# Designing an antibody Fv against a periplasmic heavy metal sensor

The target is a bacterial periplasmic heavy metal sensor, or possibly one domain of it. The site lies mostly on helices and mixes hydrophobic side chains with glutamines and charged residues.

Target sequence: MQQQRTIGLKPEQRTTITRAIQEFQTKVLDLQWQMQDETQRLTELLDKPAVDQTAALAQIDKLLAVERDVKRAHIGLLIQIKNNLTADQQARLRQVSSP

Starting Fv: VH: DVQLQESGPSLVKPSQTLSLTCSVTGDSIFILIWSWIRKFPGNRLEYMGFVIDNIYTEYNPSLKSRISITRDTSKNQYYLDLNSVTTEDTATYYCANNGLVYWGQGTLVTVSA VL: DIVLTQSPATLSVTPGNSVSLSCRASQSIGNKLHWYQQKSHESPRLLIKYASSSVSGIPSRFSGSGSGTDFTLSINSVETEDFGMYFCQQAKELLPTFGGGTKLEIK

A model of the two together, with the target as the first chain:
């Protein structure tokens, strides 16, 4: 049972939503690997005998920026999907999702 | 650490509904699209479908009359229901995230009379 | 549907030698192909993203090449820990598909 077919998506709506999801997937995959890289850099800074606090705290700021970008991308995607649906389609989607 | 854990029955009878749960523990900022994948005996992988929150789903056309993927936002869980199973649905079932980077351990489900 | 054909189905190799695994797509997918490793009783593990991009934590002996319809995963100087299944996955369509896999085994 596909919710898209239940709510009556037009081809143009399907194309727009598909593109948004694909762009989101690519962006979040890249952010995940950036997080791993920036975490490794922080580990290297903290492993030095004399730790440079200014550099370490700047590295933390980079990690926080990645987290912010992930959360913004997620909400942005949800908004793009919602705004691409008519009020009737949104109402039908809530009905299908209910037990 | 991020962990995905599948749970549910290991044995299901033909014609019944297979129901599985995926639970997320740890930092889940990268678990935004919830997917189910299965691996058949013989090592063939099949992507079953995904859900984004409660607002958008896509299902494999080969399963679309039988499959439902849903999310419970209050429990940080998502679910697979596969109706009217046959022995051909015997497989290891995985949940996974966007980009298929985090995978659960997998749970073997056998469909047998 | 985009069909991915992996060859060979099984590849026997002596540790220390290098190998190449093939994945061919039924239509052009640009660079939207990922490679996974799956060892016995483990979940799949991402090795290479977007045909040739490295993944953090993956040994440098793994590399990918190709675009369009023909893709190659190369393993330079195979180690005993590398034996297992290798799958390609297309990311061109919203619903991915996987190749049939190549089993890498000790000769």
């Amino acid at each position: 049972m596909q919710q898209q077919r239940t709510i009556g998506l037009k081809p143009e709506q399907r194309t727009t939503i598909t593109r948004a999801i694909q762009e989101f997937q690519t962006k979040v995959l890249d952010l995940q690997w950036q997080m791993q890289d920036e975490t490794q850099r922080l580990t290297e800074l903290l492993d030095k005998p004399a730790v440079d606090q200014t550099a370490a705290l700047a590295q933390i700021d980079k990690l926080l920026a990645v987290e912010r970008d992930v959360k913004r991308a997620h909400i942005g995607l949800l908004i793009q999907i919602k705004n691409n649906l008519t009020a009737d389609q949104q109402a039908r989607l809530r009905q299908v999702s209910s037990p | 650490d991020v962990q995905l854990q599948e749970s549910g029955p290991s044995l299901v009878k033909p014609s019944q509904t297979l129901s599985l749960t995926c639970s997320v523990t740890g930092d889940s900022i990268f678990i935004l699209i919830w997917s189910w994948i299965r691996k058949f005996p013989g090592n063939r992988l099949e992507y079953m479908g995904f859900v984004i929150d409660n607002i958008y789903t896509e299902y494999n056309p080969s399963l679309k009359s039988r499959i439902s993927i849903t999310r419970d936002t209050s429990k940080n869980q998502y679910y697979l229901d596969l109706n009217s199973v046959t022995t051909e649905d015997t497989a290891t079932y995985y949940c996974a995230n966007n980009g298929l980077v985090y995978w659960g351990q997998g749970t073997l489900v056998t469909v047998s009379a | 549907d985009i069909v991915l054909t992996q060859s060979p189905a099984t590849l026997s190799v002596t540790p220390g030698n290098s190998v190449s695994l093939s994945c061919r797509a039924s239509q052009s997918i640009g660079n939207k192909l990922h490679w996974y490793q799956q060892k016995s009783h483990e979940s799949p593990r991402l090795l290479i993203k977007y045909a040739s991009s490295s993944v953090s934590g993956i040994p440098s002996r793994f590399s990918g090449s190709g675009s369009g319809t023909d893709f190659t995963l190369s393993i330079n100087s195979v180690e005993t820990e590398d034996f297992g299944m290798y799958f390609c996955q297309q990311a061109k369509e919203l619903l991915p598909t996987f190749g049939g896999g190549t089993k890498l085994e000790i000769k």

All structures and binding outcomes described here are computational predictions, not measurements. Binder residues are marked VH or VL, and unmarked residues belong to the target. Numbering runs sequentially along each chain and follows no antibody scheme.

## The CDR-H2 loop

What happens when the starting design receives the substitution VH Tyr56 to Trp?

Prediction: The substitution is predicted to improve binding. In this CDR-H2 position, tyrosine lies against Gln4, Ile17 and Ile21. Tryptophan keeps both isoleucines and also reaches Ile7, Leu9, Ile81 and Leu93, while the neighbouring binder backbone gains hydrogen bonds to Gln3. The larger ring probably fills this hydrophobic patch more completely. This candidate becomes the best design so far.

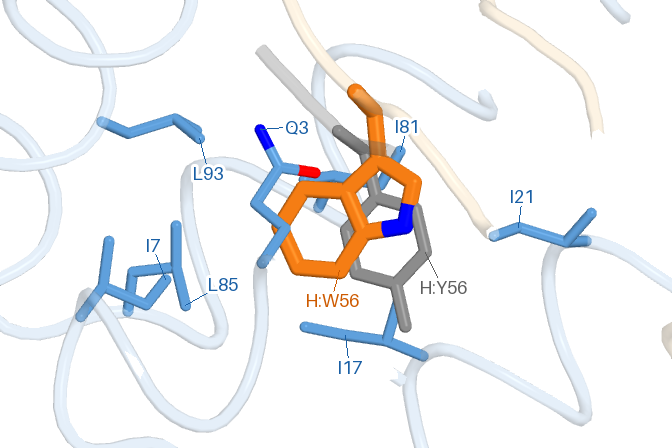
VH Tyr56 to Trp, with the old side chain in gray, the new one in orange and target residues, including Ile7, Ile17, Ile21 and Ile81, in blue. Here and below, any dashes link polar atoms that lie close in one sampled model; the text counts only contacts that most of the models share.

How does a candidate fare that combines VH Asp53 to Arg, VH Trp56 to Tyr and VH Glu58 to Asp?

Prediction: This combination is predicted to impair binding severely, and it is discarded. The arginine stays against Leu78 but lacks the aspartate's hydrogen bond to His74. Tyrosine gives up Ile7, Ile81 and Leu93, and VH position 58 trades a hydrogen bond to Gln4 for a salt bridge with Arg14. Losing the tryptophan probably contributes, though the three effects cannot be separated.

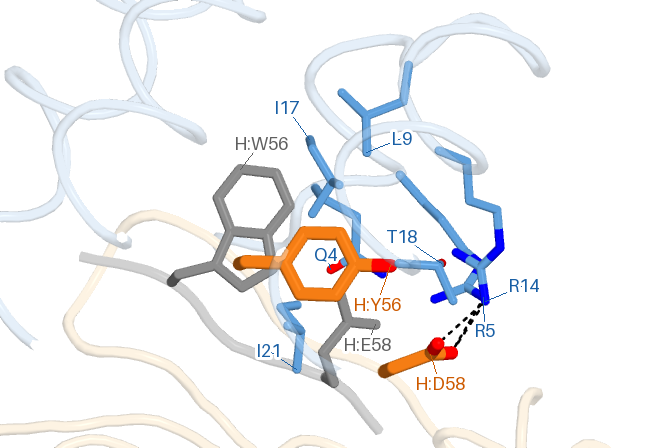
VH Trp56 to Tyr and VH Glu58 to Asp, near Gln4, Leu9, Arg14, Ile17 and Ile21.

What does VH Thr57 to Leu do in the same loop?

Prediction: Leucine is predicted to be tolerated, without benefit, so threonine stays. The backbone hydrogen bond to Gln3 persists, and the side chain now meets Gln3, Val96 and Ser97. Elsewhere, VH Phe50 leaves Ile21 and VH Asn98 leaves Gln25, which may offset the gains.

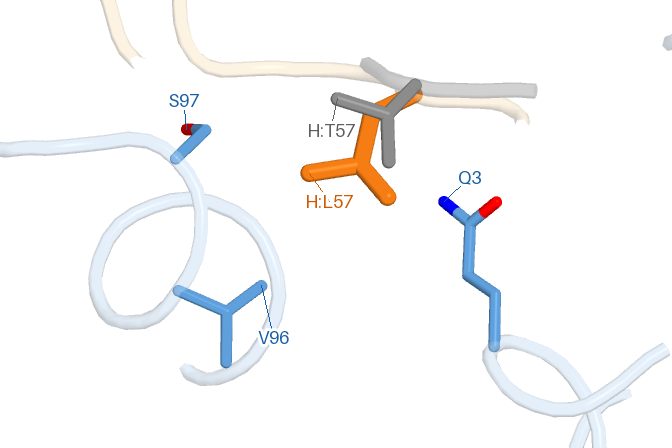
VH Thr57 to Leu, beside Gln3, Val96 and Ser97.

## The VL loops and CDR-H2

What follows from VL Tyr50 to Arg, VL Ser56 to Thr and VL Leu94 to Val together?

Prediction: The set is predicted to be damaging and is not kept. In CDR-L2, arginine forms a salt bridge with Asp30 in place of the tyrosine's contacts with Thr26 and Leu29, while threonine preserves the hydrogen bond to Asp37. In CDR-L3, valine keeps Ile21 but exchanges Thr18 for Gln22 and Gln25. VH Ile29 also loses Glu67 and Val70, so the Fv may sit differently. No single substitution can be blamed.

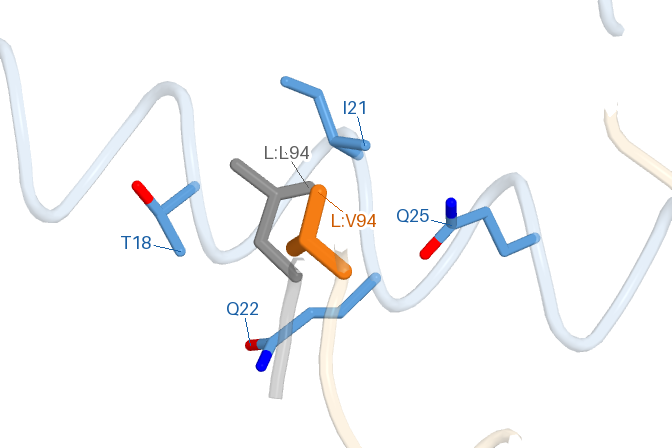
VL Leu94 to Val, with Thr18, Ile21, Gln22 and Gln25.

How does VL Ser56 to Val affect the design?

Prediction: Binding is predicted to stay about the same. Serine hydrogen-bonds to Asp37, whereas valine, having no hydroxyl, simply rests against it. That hydrogen bond therefore seems dispensable. The candidate is not carried forward.

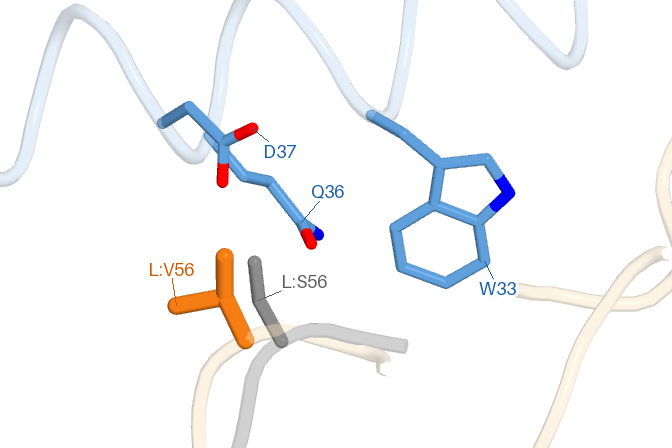
VL Ser56 to Val, near Trp33, Gln36 and Asp37.

Back in CDR-H2, what is the effect of VH Ile55 to Leu?

Prediction: The swap is predicted to be neutral and is not adopted. Side-chain contact moves from Leu78 to Ile81 and Leu93, and the backbone hydrogen bonds to Gln3 and Ser97 remain. The two isomers appear to cover different parts of one hydrophobic surface about equally well.

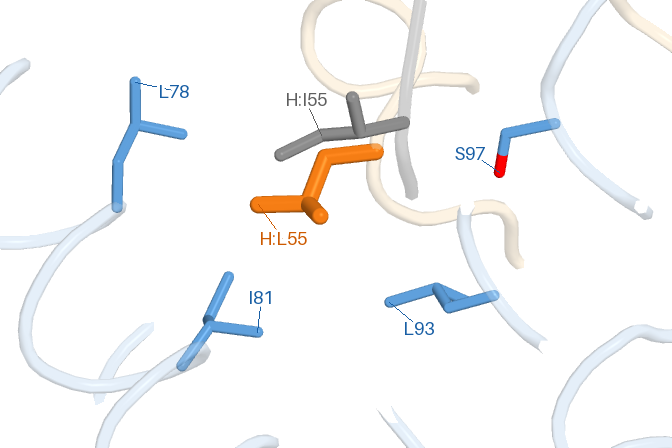
VH Ile55 to Leu, among Leu78, Ile81, Leu93 and Ser97.

What comes of VH Trp56 to Glu, one position along?

Prediction: Glutamate is predicted to impair binding. It hydrogen-bonds to Gln4 and the backbone of Met1 and still touches Ile21, but it abandons Ile7, Leu9, Ile17, Ile81 and Leu93. Polar bonds from a charged side chain apparently cannot replace a large ring among these hydrophobic residues. Tryptophan stays.

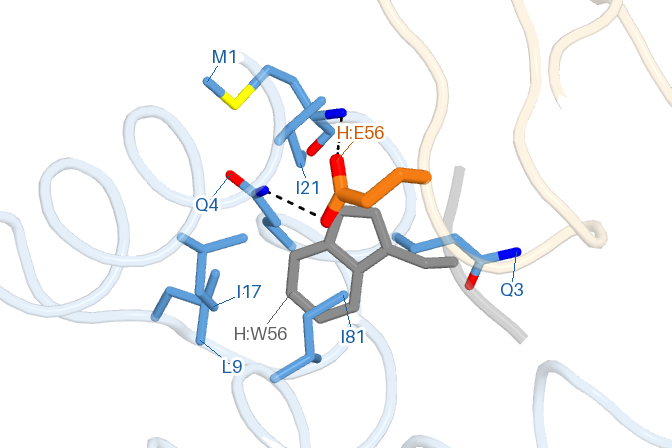
VH Trp56 to Glu, with Met1, Gln4, Leu9, Ile17, Ile21 and Ile81.

In CDR-L2, how does VL Val55 to Trp fare?

Prediction: This substitution is predicted to be advantageous. Valine touches only Trp33, while tryptophan extends along the helix over Leu29, Gln32, Trp33 and Gln36. Nearby, VL Lys49 gains a salt bridge with Asp30, and the backbone of VL Ser54 hydrogen-bonds to Trp33. The broader coverage seems to outweigh some lost VH contacts, and the candidate becomes the best design so far.

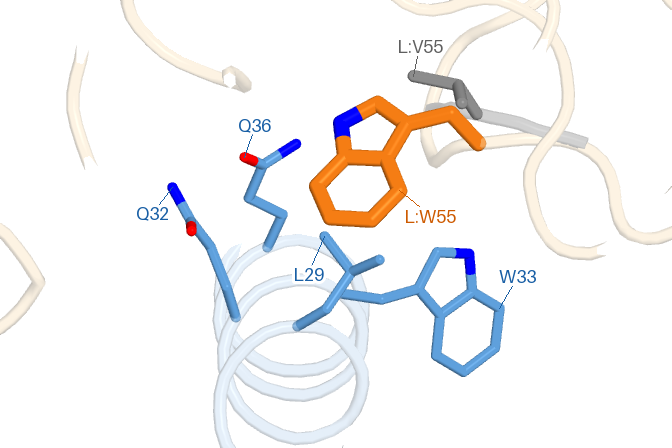
VL Val55 to Trp, alongside Leu29, Gln32, Trp33 and Gln36.

## CDR-H2 and CDR-H3

What happens with VH Asp53 to Leu, VH Thr57 to Tyr and VH Val101 to Lys in one candidate?

Prediction: Together they are predicted to impair binding, and none is kept. Tyrosine reaches Leu93 and Val96, and the CDR-H3 lysine adds contact with Trp33 and a hydrogen bond to Gln36. However, leucine cannot make the aspartate's hydrogen bond to His74, and CDR-H1 loses contacts with Val28 and Leu31. Both candidates that replace VH Asp53 do worse, which hints that aspartate suits the position, but neither changes it alone.

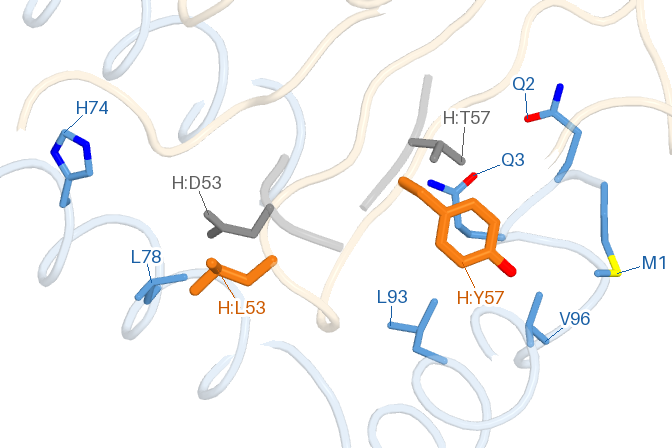
VH Thr57 to Tyr and VH Asp53 to Leu, with Gln3, His74, Leu78, Leu93 and Val96.

With VL Trp55 now present, what does VH Ile55 to Leu do?

Prediction: It is predicted to make little difference to binding. Leucine settles against Leu78, Ile81 and Leu93, but the backbone hydrogen bond to Gln3 disappears. The trade may be an even one, and isoleucine remains.

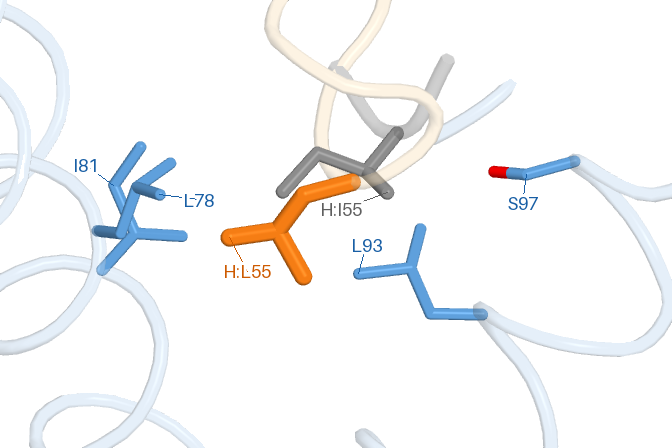
VH Ile55 to Leu, near Leu78, Ile81, Leu93 and Ser97.

How does the design respond to VH Phe50 to Tyr, at the start of CDR-H2?

Prediction: The added hydroxyl is predicted to be damaging. Phenylalanine sits against Ile21, which tyrosine only grazes. A polar group may be awkward in this nonpolar spot, although VH Trp56 regains Ile21, so the contacts explain the result only partly. Phenylalanine is retained.

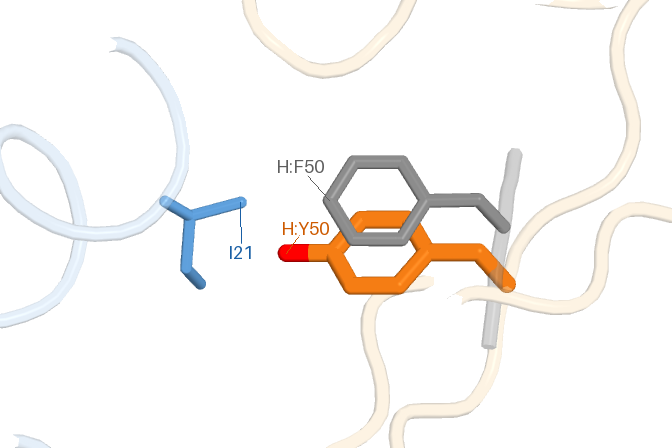
VH Phe50 to Tyr, beside Ile21.

In CDR-H3, what results from VH Gly99 to Asn?

Prediction: Asparagine is predicted to be tolerated, with binding essentially unchanged. Glycine hardly reaches Leu29, whereas asparagine contacts Gln25 and Leu29 and hydrogen-bonds to the Gln25 backbone. The cost of removing water from the amide may cancel these gains. This candidate is set aside.

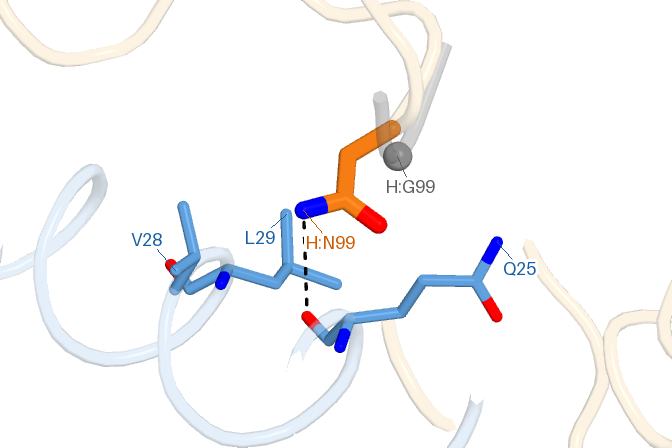
VH Gly99 to Asn, with Gln25, Val28 and Leu29.

## CDR-L2 and the VH loops

What is the outcome of combining VH Gly99 to Asn, VL Tyr50 to Val and VL Ser56 to Val?

Prediction: The combination is predicted to improve binding. VH Asn99 again engages Gln25 and Leu29, and now also hydrogen-bonds to Gln32. VL Val56 covers Trp33, Gln36 and Asp37, where serine meets only Gln36. VL Val50 loses the tyrosine's hydrogen bond to Thr26 and most of its contact with Leu29. The bond between VH Asp53 and His74 also disappears, so it seems not to be essential.

VH Asn99 and VL Val56 are each neutral alone in earlier candidates. The smaller residue at VL position 50 may let them settle against the helix, but no candidate isolates that effect. All three substitutions enter the best design so far.

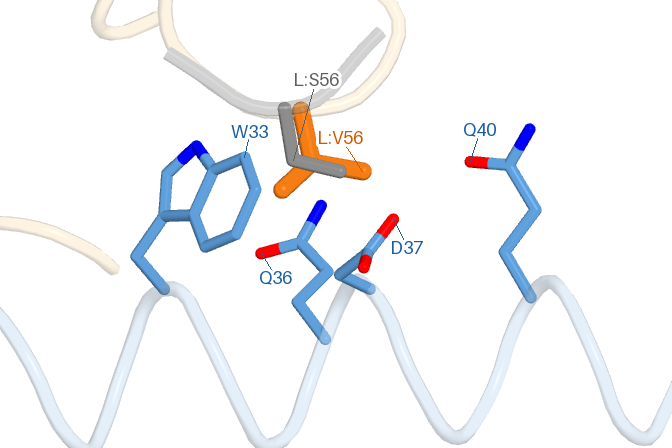
VL Ser56 to Val, with Trp33, Gln36, Asp37 and Gln40.

On this background, how does VH Ile55 to Leu fare?

Prediction: Once more, predicted binding hardly moves, and isoleucine stays. Contact shifts from Leu78 to Ile81 and Leu93, and VH Asp53 recovers its hydrogen bond to His74. Either branched hydrophobic residue appears to serve here.

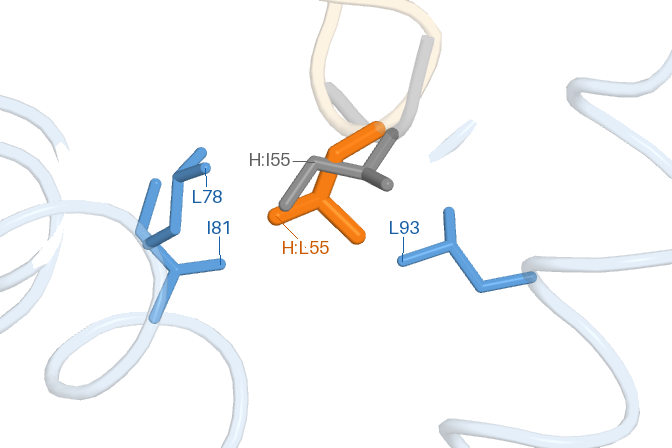
VH Ile55 to Leu, beside Leu78, Ile81 and Leu93.

What does VH Ile29 to His do in CDR-H1?

Prediction: The substitution is predicted to be tolerated, but it brings no gain and is not kept. Isoleucine lies against Glu67, Val70 and Lys71, while histidine only brushes Lys71 and His74. The salt bridge between VL Lys49 and Asp30 is lost as well. These contacts probably contribute little.

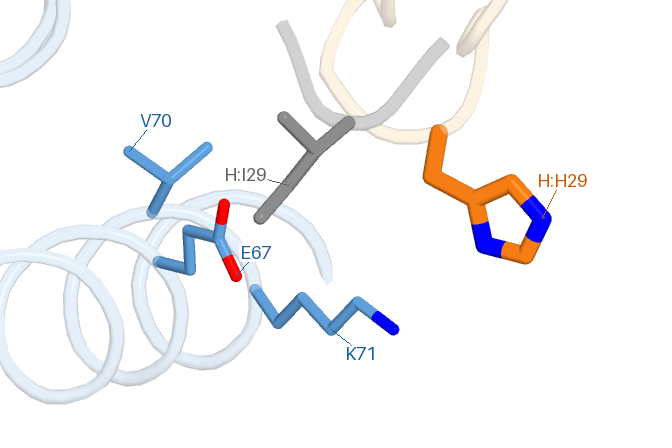
VH Ile29 to His, near Glu67, Val70 and Lys71.

What is the effect of VL Trp55 to Val in the present CDR-L2?

Prediction: Returning to valine is predicted to impair binding. It keeps Trp33 but gives up Leu29, Gln32 and Gln36, including a hydrogen bond to the last. Hydrogen bonds from VH Asn98 to Gln32 and from VH Tyr102 to Gln36 also vanish, suggesting that the large ring helps position CDR-H3. Tryptophan is retained.

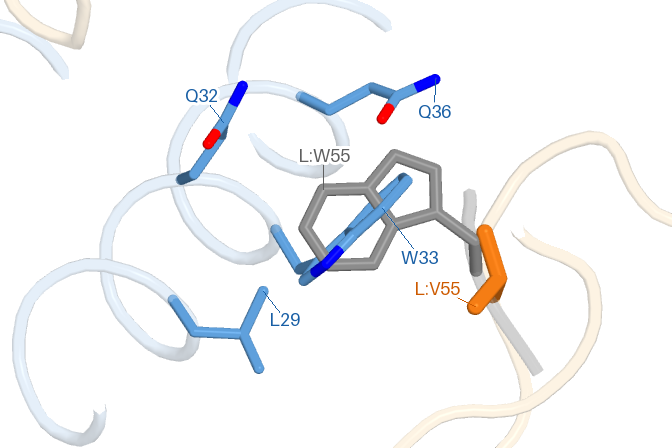
VL Trp55 to Val, with Leu29, Gln32, Trp33 and Gln36.

What happens next door with VL Ser54 to Asn?

Prediction: No appreciable change in binding is predicted, and serine stays. Both residues hydrogen-bond to Trp33 through their backbone, which probably explains why exchanging the side chain matters little.

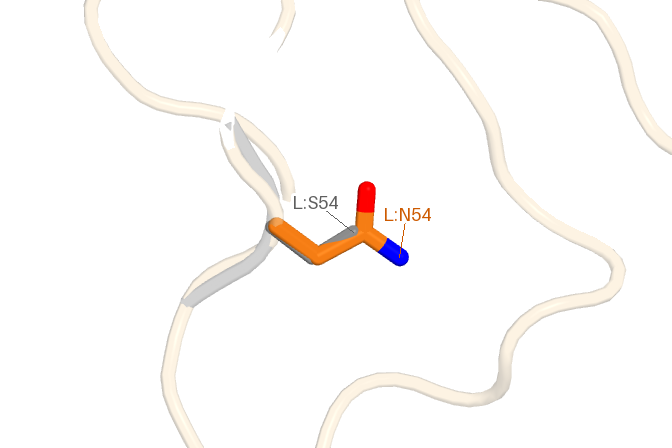
VL Ser54 to Asn, with no target residue close enough to be drawn.

## The whole interface

The best design overall carries VH Tyr56 to Trp, VH Gly99 to Asn, VL Tyr50 to Val, VL Val55 to Trp and VL Ser56 to Val. It is predicted to bind far better than the starting Fv, and its interface is modelled with confidence.

Final Fv: VH: DVQLQESGPSLVKPSQTLSLTCSVTGDSIFILIWSWIRKFPGNRLEYMGFVIDNIWTEYNPSLKSRISITRDTSKNQYYLDLNSVTTEDTATYYCANNNLVYWGQGTLVTVSA VL: DIVLTQSPATLSVTPGNSVSLSCRASQSIGNKLHWYQQKSHESPRLLIKVASSSWVGIPSRFSGSGSGTDFTLSINSVETEDFGMYFCQQAKELLPTFGGGTKLEIK

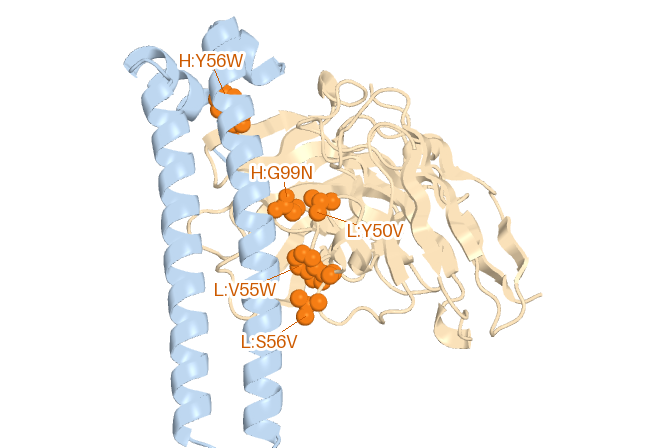
The final complex, with the target in pale blue, the binder in pale orange and the side chains that differ from the start as orange spheres.

The predictions favor a large aromatic side chain at each of two places. VH Trp56 occupies the hydrophobic patch around Leu9, Ile17 and Ile81, and VL Trp55 covers the helix face formed by Leu29, Gln32, Trp33 and Gln36. Along that helix, they also favor a hydrogen-bonding asparagine at VH position 99 with compact valines at VL positions 50 and 56, a benefit seen only as a set.

Other positions allow some freedom: isoleucine or leucine at VH 55, threonine or leucine at VH 57, isoleucine or histidine at VH 29, and serine or asparagine at VL 54. The predictions argue against shrinking either tryptophan, placing an acidic residue in the hydrophobic patch, or adding a hydroxyl to VH Phe50. Replacing VH Asp53 or VL Leu94 calls for caution, although that evidence comes only from combined substitutions. A new salt bridge or hydrogen bond is not in itself a sign of better predicted binding, especially when it comes at the cost of hydrophobic contact.